Substitutions in a nanobody against a Serratia FaeA-like protein

The target is the FaeA-like protein from Serratia: MKYKKHNAAFDKVMTALQVLSRVDCCPPDTLPPRDKWPKTRDIADYCDTNIYVSRYYLMKLVKKKKAHVSSVPDQKSLRWCIATPTRGGDISQ

The binder starts as this nanobody, numbered sequentially along its chain: QLQLVESGGGLVQAGGSMRLSCAASRNISDYLLGWHRQAPGKQRELVAKIYETTTIYADSVKGRFTISRDNTKNTVYLQMNSLKVEDTAVYYCAALEIKNFIEYWGQGTQVTVSS

Predicted structure:
């Protein structure tokens, strides 16, 4: 069995983002206000890991279109929000 | 494809208790599981989520509701105590497949709390 340390961290980051994002508590086709999006530090603290590991996996999620990132001038950290998941039963991938 | 079937809803008096169950059609160990509710005329809201040993609750239900899971039975539960009229809603079981980012929902079960 291969050691999968980074895969476990990726799964933890995925879970943390889902837990901390409240997108499915909003009206359809809306996102929470940007100031309610978790910061990289919030994700890292939830995962008991550092901000560099968290940012790495958060950016992977953004590239896969599974998360959104906000960048605002004068912000010290990026903010993240989970994208809308694909509804089961309509999978074509 | 994951199927989720809720059971245990019904009518209960305020101050009472009720336990909801959600049976999954296959192993749920790799899913983020949750209960959501939607009252008439209101938006759907998170009630509770569970992944491994981590649980998160909405503030409105903290101390009254408990989410739990039994991976050997592919079942997630919501124990609801000290029920209030404002807990009246359709309760939905949801499962998010972390690897594929696919969300599955049950059809919901009605919970009605009478004064």
């Amino acid at each position: 069995m291969k050691y999968k340390k980074h895969n476990a961290a990726f799964d933890k980051v995925m879970t943390a983002l889902q837990v901390l994002s409240r997108v499915d508590c909003c009206p359809p086709d809306t996102l929470p206000p940007r100031d309610k999006w978790p910061k990289t530090r919030d994700i890292a603290d939830y995962c008991d890991t550092n901000i560099y590991v968290s940012r790495y996996y958060l950016m992977k999620l953004v590239k896969k279109k599974k998360a959104h990132v906000s960048s605002v001038p004068d912000q010290k950290s990026l903010r993240w929000c989970i994208a809308t998941p694909t509804r089961g039963g309509d999978i074509s991938q | 494809q994951l199927q989720l079937v809720e059971s245990g809803g019904g009518l209960v008096q305020a101050g009472g208790s009720m336990r909801l169950s959600c049976a999954a059609s296959r192993n749920i160990s790799d899913y983020l599981l949750g209960w959501h509710r939607q009252a008439p005329g209101k938006q759907r809201e998170l009630v509770a989520k569970i992944y491994e040993t981590t649980t998160i609750y909405a503030d409105s239900v903290k101390g009254r509701f408990t989410i739990s899971r039994d991976n050997t039975k592919n079942t997630v539960y919501l124990q609801m105590n000290s029920l209030k009229v404002e807990d009246t809603a359709v309760y939905y079981c949801a499962a998010l497949e972390i690897k594929n980012f696919i969300e599955y929902w049950g059809q919901g079960t009605q919970v009605t709390v009478s004064s």

All structures and binding changes here come from a computational model, not from observation.

What happens with serine in place of Lys49, in the binder's CDR2 loop? The design ranks lower, and the starting sequence remains the incumbent, our best so far. Lysine donates a hydrogen bond to the backbone of target Gln18. Serine is probably too short to reach it, though the model cannot place this design reliably.

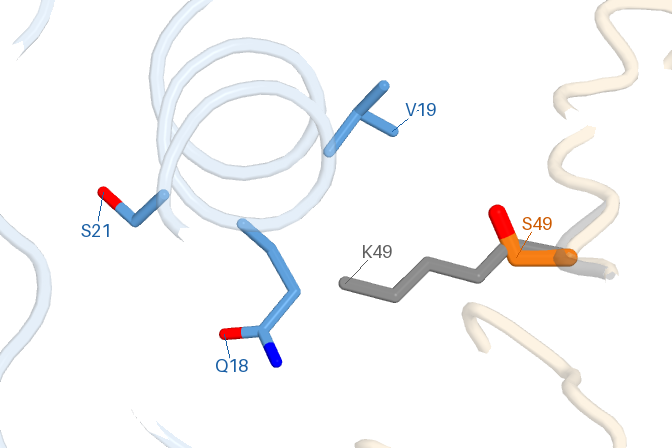
Serine (orange) in place of Lys49 (gray), overlaid on the earlier pose, with target Gln18, Val19 and Ser21 in blue. The close-ups each come from a single predicted structure, whose polar contacts are dashed; a bond that most other predictions lack is treated as absent in the text.

How does the CDR3 loop take tyrosine in place of Ile102? Computed binding hardly moves, so the incumbent stays. Isoleucine rests against target Thr86 and Ile91; tyrosine keeps the first and trades the second for Gly88, while binder Thr54 picks up target Val19. The exchange appears roughly even.

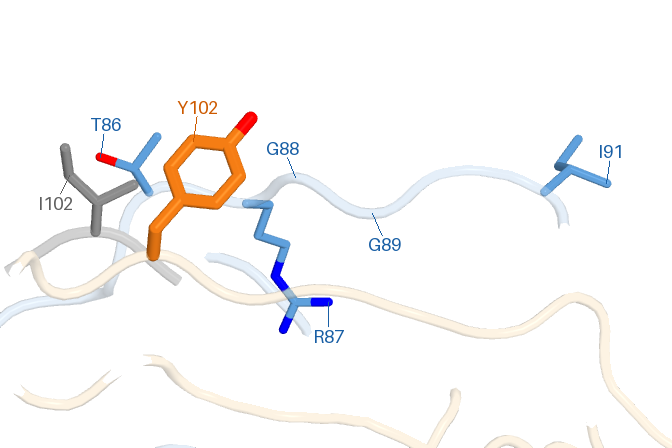
Tyrosine in place of Ile102, with target Thr86, Gly88 and Ile91.

And lysine in place of the same Ile102? This design ranks far lower, with no dependable binding geometry. Since the larger tyrosine is tolerated, size is an unlikely cause. More plausibly, a charged group is costly where it would be partly shielded from water.

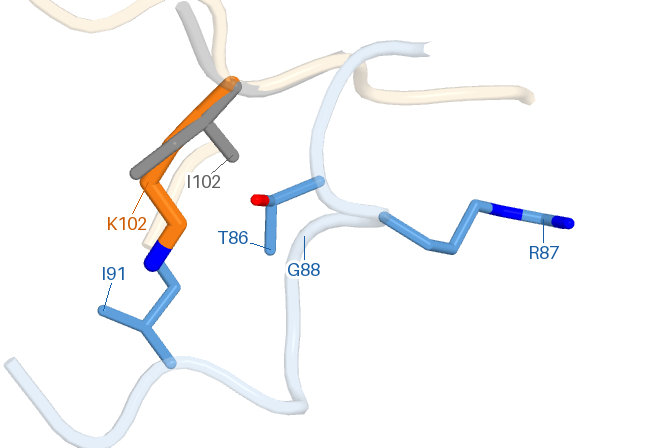
Lysine in place of Ile102, overlaid on the earlier pose, with target Thr86, Arg87 and Ile91.

What about glutamate in place of Phe101, next door in CDR3? Computed binding goes down sharply. Phenylalanine lies against target Met14, Lys66 and the stretch from Ile82 to Pro85, while its backbone hydrogen-bonds to that of target Thr86. The new design has no trustworthy pose, but a carboxylate is presumably a poor replacement for a ring on this largely nonpolar patch.

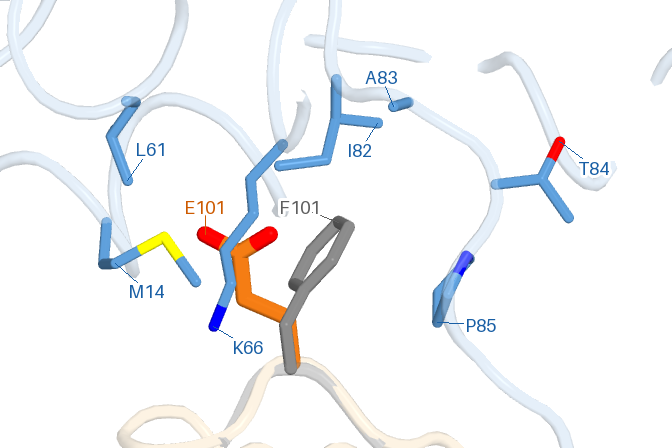
Glutamate in place of Phe101, overlaid on the earlier pose, with target Met14, Lys66, Ile82 and Pro85.

What would you expect from tyrosine in place of Ile98, also in CDR3? It ranks far below the incumbent. Isoleucine makes a nonpolar contact with target Met14, and with tyrosine the model no longer settles on a clear arrangement. The long, rigid ring may need more room than this position offers.

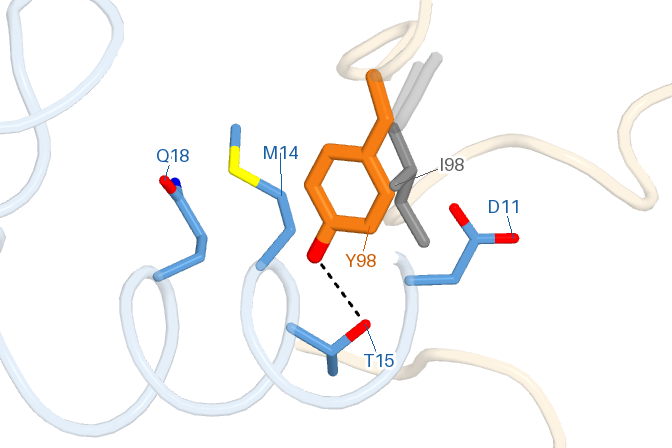
Tyrosine in place of Ile98, with target Asp11, Met14, Thr15 and Gln18.

What does a charge reversal in CDR3 do, with arginine in place of Glu103? Computed binding goes up, and this design becomes the incumbent. Glutamate touches target Pro85 and forms backbone-to-backbone hydrogen bonds with target Thr86 and Gly88. With arginine the binder shifts, and its backbone pairs with target Ile91 instead. Binder Leu96 loses its packing against target Gln18 and Pro85, and binder Phe101 leaves target Ala83. Arginine may favor the new pairing because target Asp90 is nearby, but the contacts alone do not explain the gain.

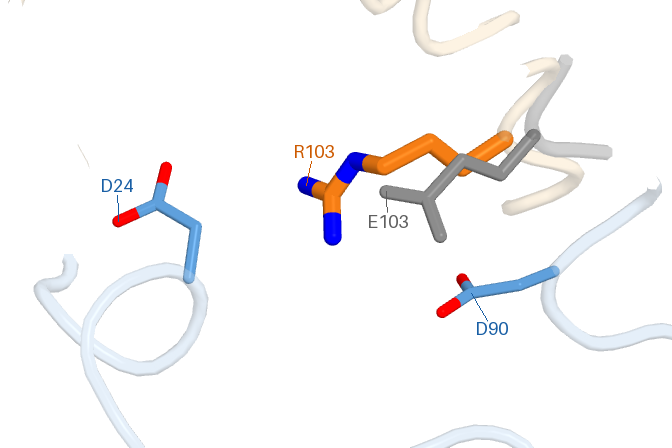
Arginine in place of Glu103, with the old binder overlaid on the new pose and target Asp24 and Asp90 shown.

Back in CDR2, how does aspartate fare in place of Tyr51? The design ranks far lower. The tyrosine ring covers Thr15 and Val19 on a target helix. No reliable pose emerges with aspartate, which is likely too small and too polar to cover those methyl groups.

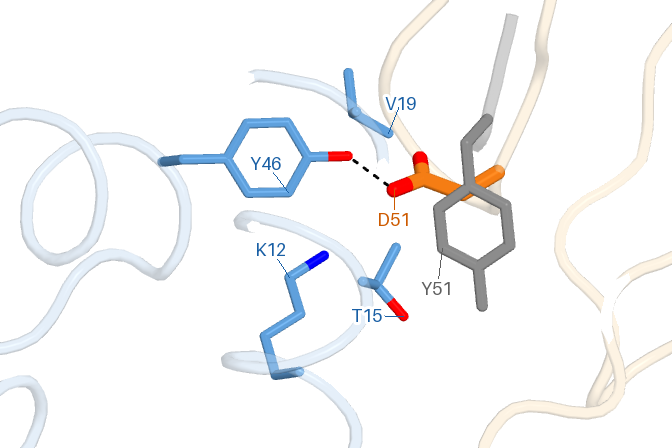
Aspartate in place of Tyr51, with target Lys12, Thr15, Val19 and Tyr46.

Does valine in place of Ile98 make a difference? Computed binding is about the same, and isoleucine stays. In the shifted pose, either residue sits against target Thr15 and Gln18 and hydrogen-bonds to Gln18 through its backbone. Both are compact and branched, and isoleucine's extra carbon seems to add little.

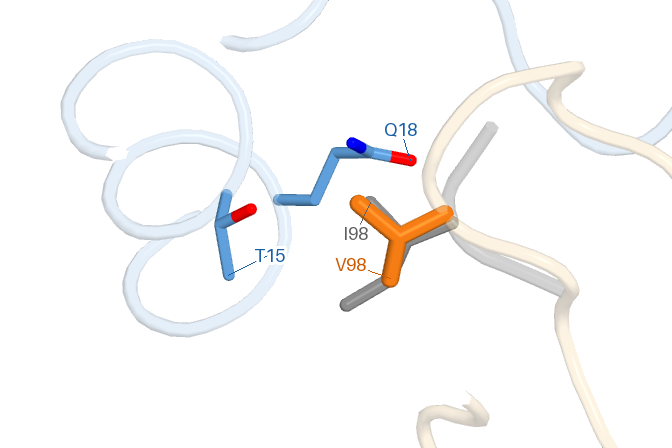
Valine in place of Ile98, with target Thr15 and Gln18.

What about isoleucine in place of Lys49? The design ranks level with the incumbent and is not kept. By now lysine hydrogen-bonds to the backbone of target Val19 and Ser21 and lies against target Asp24 in a salt bridge. Isoleucine's side chain can form none of these bonds, and touches target Gln18 in a different pose. The tie may therefore reflect another way of docking, and need not mean that lysine contributes nothing.

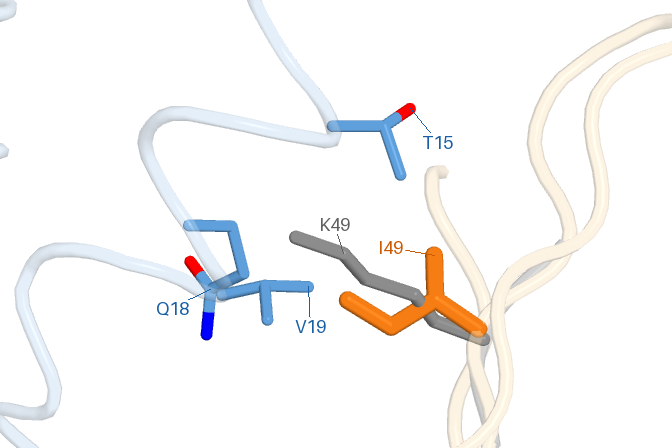
Isoleucine in place of Lys49, with the old binder overlaid on the new pose and target Thr15, Gln18 and Val19 shown.

What follows from two CDR2 substitutions together, glycine in place of Lys49 and histidine in place of Tyr51? Computed binding goes far down, and the docking becomes uncertain. Glycine removes the side chain that reaches target Asp24, while histidine offers target Thr15 and Val19 a smaller, more polar ring. Either or both could be responsible.

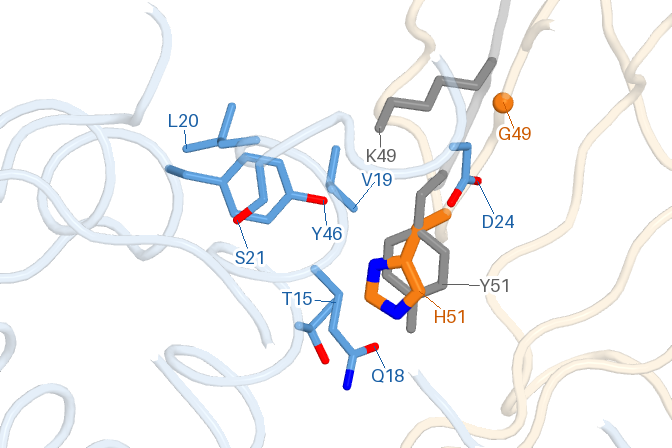
Glycine in place of Lys49 and histidine in place of Tyr51, with target Thr15, Val19, Ser21 and Asp24.

How about valine in place of Ile28 in CDR1, along with leucine in place of Lys99 in CDR3? The pair ranks higher, and both substitutions pass into the incumbent. Position 28 has no lasting contact with the target before or after. Lys99 has none either, but leucine settles against target Asp11 and Met14. That added packing is the likelier explanation, although neither substitution is tested alone.

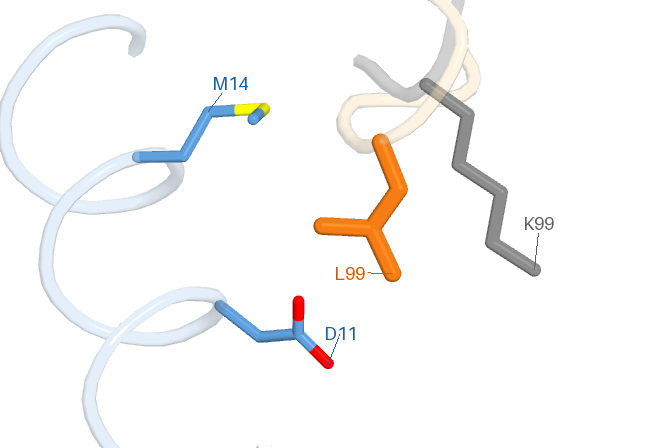
Leucine in place of Lys99, with target Asp11 and Met14.

Where does a design land with phenylalanine in place of Tyr51 and lysine in place of CDR3's Leu96? It ranks about even, and neither is carried forward. Phenylalanine keeps the contacts with target Thr15 and Val19, suggesting that the ring matters more than the hydroxyl. Lysine hydrogen-bonds to target Gln18, which leucine only grazes. The two effects could be small, or could cancel.

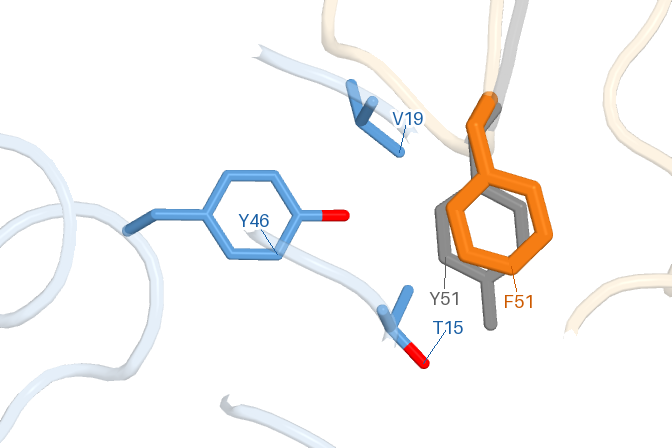
Phenylalanine in place of Tyr51, with target Thr15, Val19 and Tyr46.

And the opposite charge, glutamate in place of Leu96? Up goes computed binding, giving a new incumbent. Glutamate also hydrogen-bonds to target Gln18, and adds a salt bridge to target Arg87. The backbones of binder Glu97 and Leu99 now bond to Gln18 as binder Ile98 lets go of it, and binder Ile56 meets target Leu20. Lysine could not form that salt bridge, so pairing with the arginine is a plausible source of the gain.

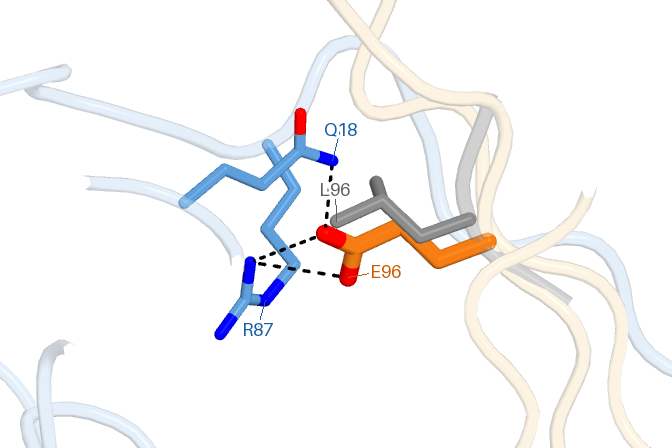
Glutamate in place of Leu96, with target Gln18 and Arg87.

What does tryptophan do in place of Tyr104, at the end of CDR3? Computed binding holds roughly steady, and tyrosine is retained. Either ring leans on target Ile91, and the larger one finds no additional partner.

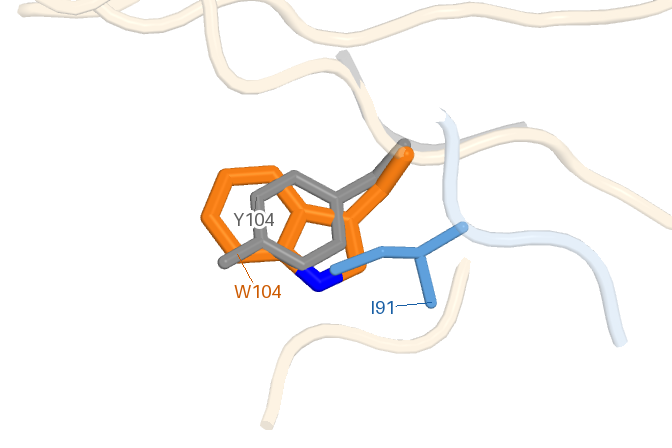
Tryptophan in place of Tyr104, with target Ile91.

What about threonine in place of the new Glu96? This design ranks far lower. Short and uncharged, threonine merely brushes target Gln18, losing both the hydrogen bond and the salt bridge to target Arg87. The binder shifts, and its Asp59 also loses a salt bridge to target Lys36. New contacts, including binder Leu32 with target Gln18 and binder His36 with target Asp24, apparently cannot compensate.

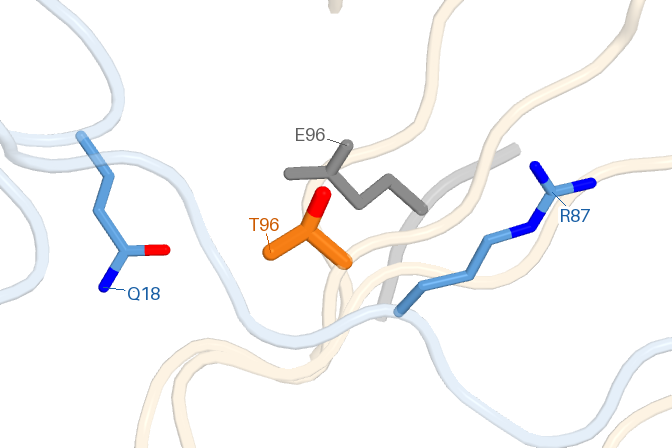
Threonine in place of Glu96, with target Gln18 and Arg87.

How does glutamate in place of Lys49 combine with tyrosine in place of Leu99? Computed binding goes down steeply, and the model offers no convincing complex. Glutamate would put a negative charge near target Asp24 and forfeit lysine's hydrogen bonds to the target backbone. Tyrosine may crowd the spot that leucine fills among target Tyr3, Asp11 and Met14. We cannot separate the two effects.

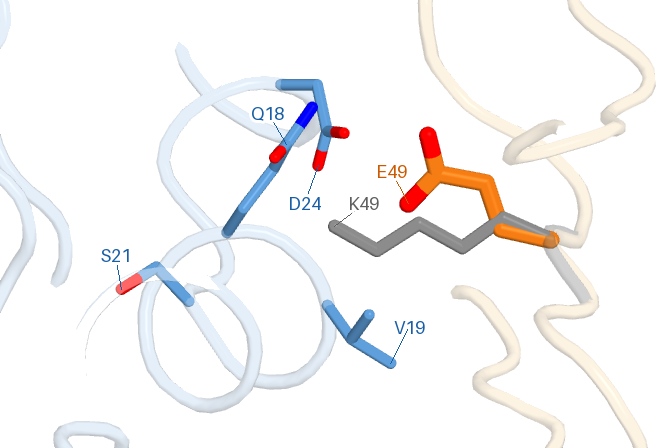
Glutamate in place of Lys49, overlaid on the earlier pose, with target Gln18, Val19, Ser21 and Asp24.

What of leucine in place of Asn100 together with tyrosine in place of Phe101, both in CDR3? The design ranks lower. Leucine touches target Tyr3 but gives up asparagine's hydrogen bond to its backbone. The ring at 101 keeps target Gln18 and Ile82 and exchanges Met14 for Pro85, while binder Glu97 loses its backbone bond to Gln18. The missing hydrogen bonds may explain the drop, but neither substitution can be singled out.

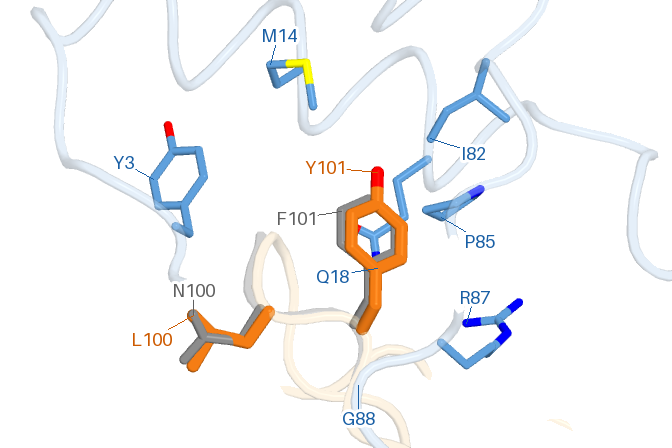
Leucine in place of Asn100 and tyrosine in place of Phe101, with target Tyr3, Met14, Gln18, Ile82 and Pro85.

What happens with proline in place of Ile98 and tyrosine in place of Arg103? Computed binding goes down a long way. Isoleucine sits on target Thr15, which proline scarcely reaches. Arginine lies against target Arg87 despite their like charges, forms a salt bridge with target Asp90, and pairs its backbone with target Gly89 and Ile91. Tyrosine keeps only a glancing contact with Arg87, and binder Trp105 loses its hydrogen bond to Asp90. Those losses look costly, though proline may also distort the loop.

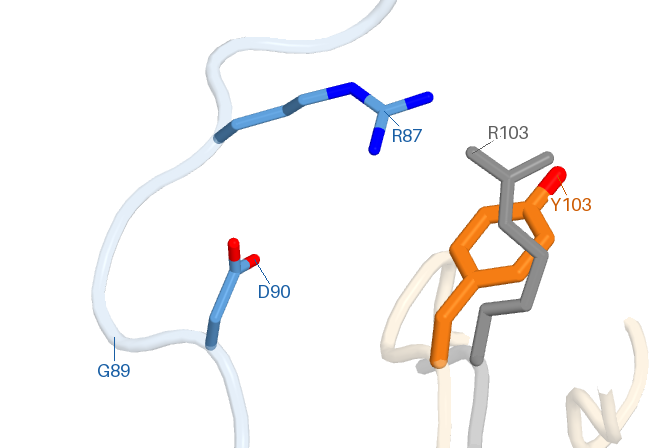
Tyrosine in place of Arg103, with target Arg87, Gly89 and Asp90.

The best design overall thus carries valine in place of Ile28, glutamate in place of Leu96, leucine in place of Lys99 and arginine in place of Glu103. It ranks far higher than the start, and the model has moderate confidence in its interface.

Its sequence is: QLQLVESGGGLVQAGGSMRLSCAASRNVSDYLLGWHRQAPGKQRELVAKIYETTTIYADSVKGRFTISRDNTKNTVYLQMNSLKVEDTAVYYCAAEEILNFIRYWGQGTQVTVSS

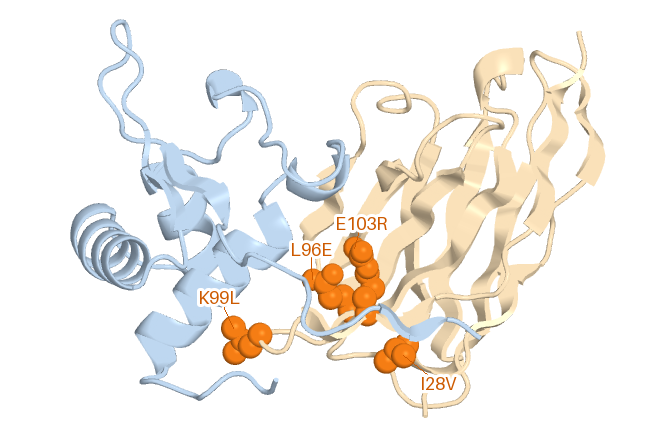
The whole final complex, with the target pale blue, the binder pale orange and the side chains that differ from the start as orange spheres.

So what does this target want from a binder? In CDR3, the predictions favor matched charges: glutamate at 96 for target Gln18 and Arg87, and arginine at 103 for target Asp90, with the backbone paired to target Ile91. They also favor nonpolar cover for the target helix, from a compact branched residue at 98, phenylalanine at 101 and, less certainly, leucine at 99. In CDR2, they favor an aromatic ring at 51 over target Val19 and, in this pose, lysine at 49 to reach the target backbone and Asp24.

The predictions argue against acidic residues at binder positions 51 and 101, lysine at 102, tyrosine at 98, serine at 49 and threonine at 96. Extra aromatic bulk at 102 or 104 is tolerated but brings no computed gain.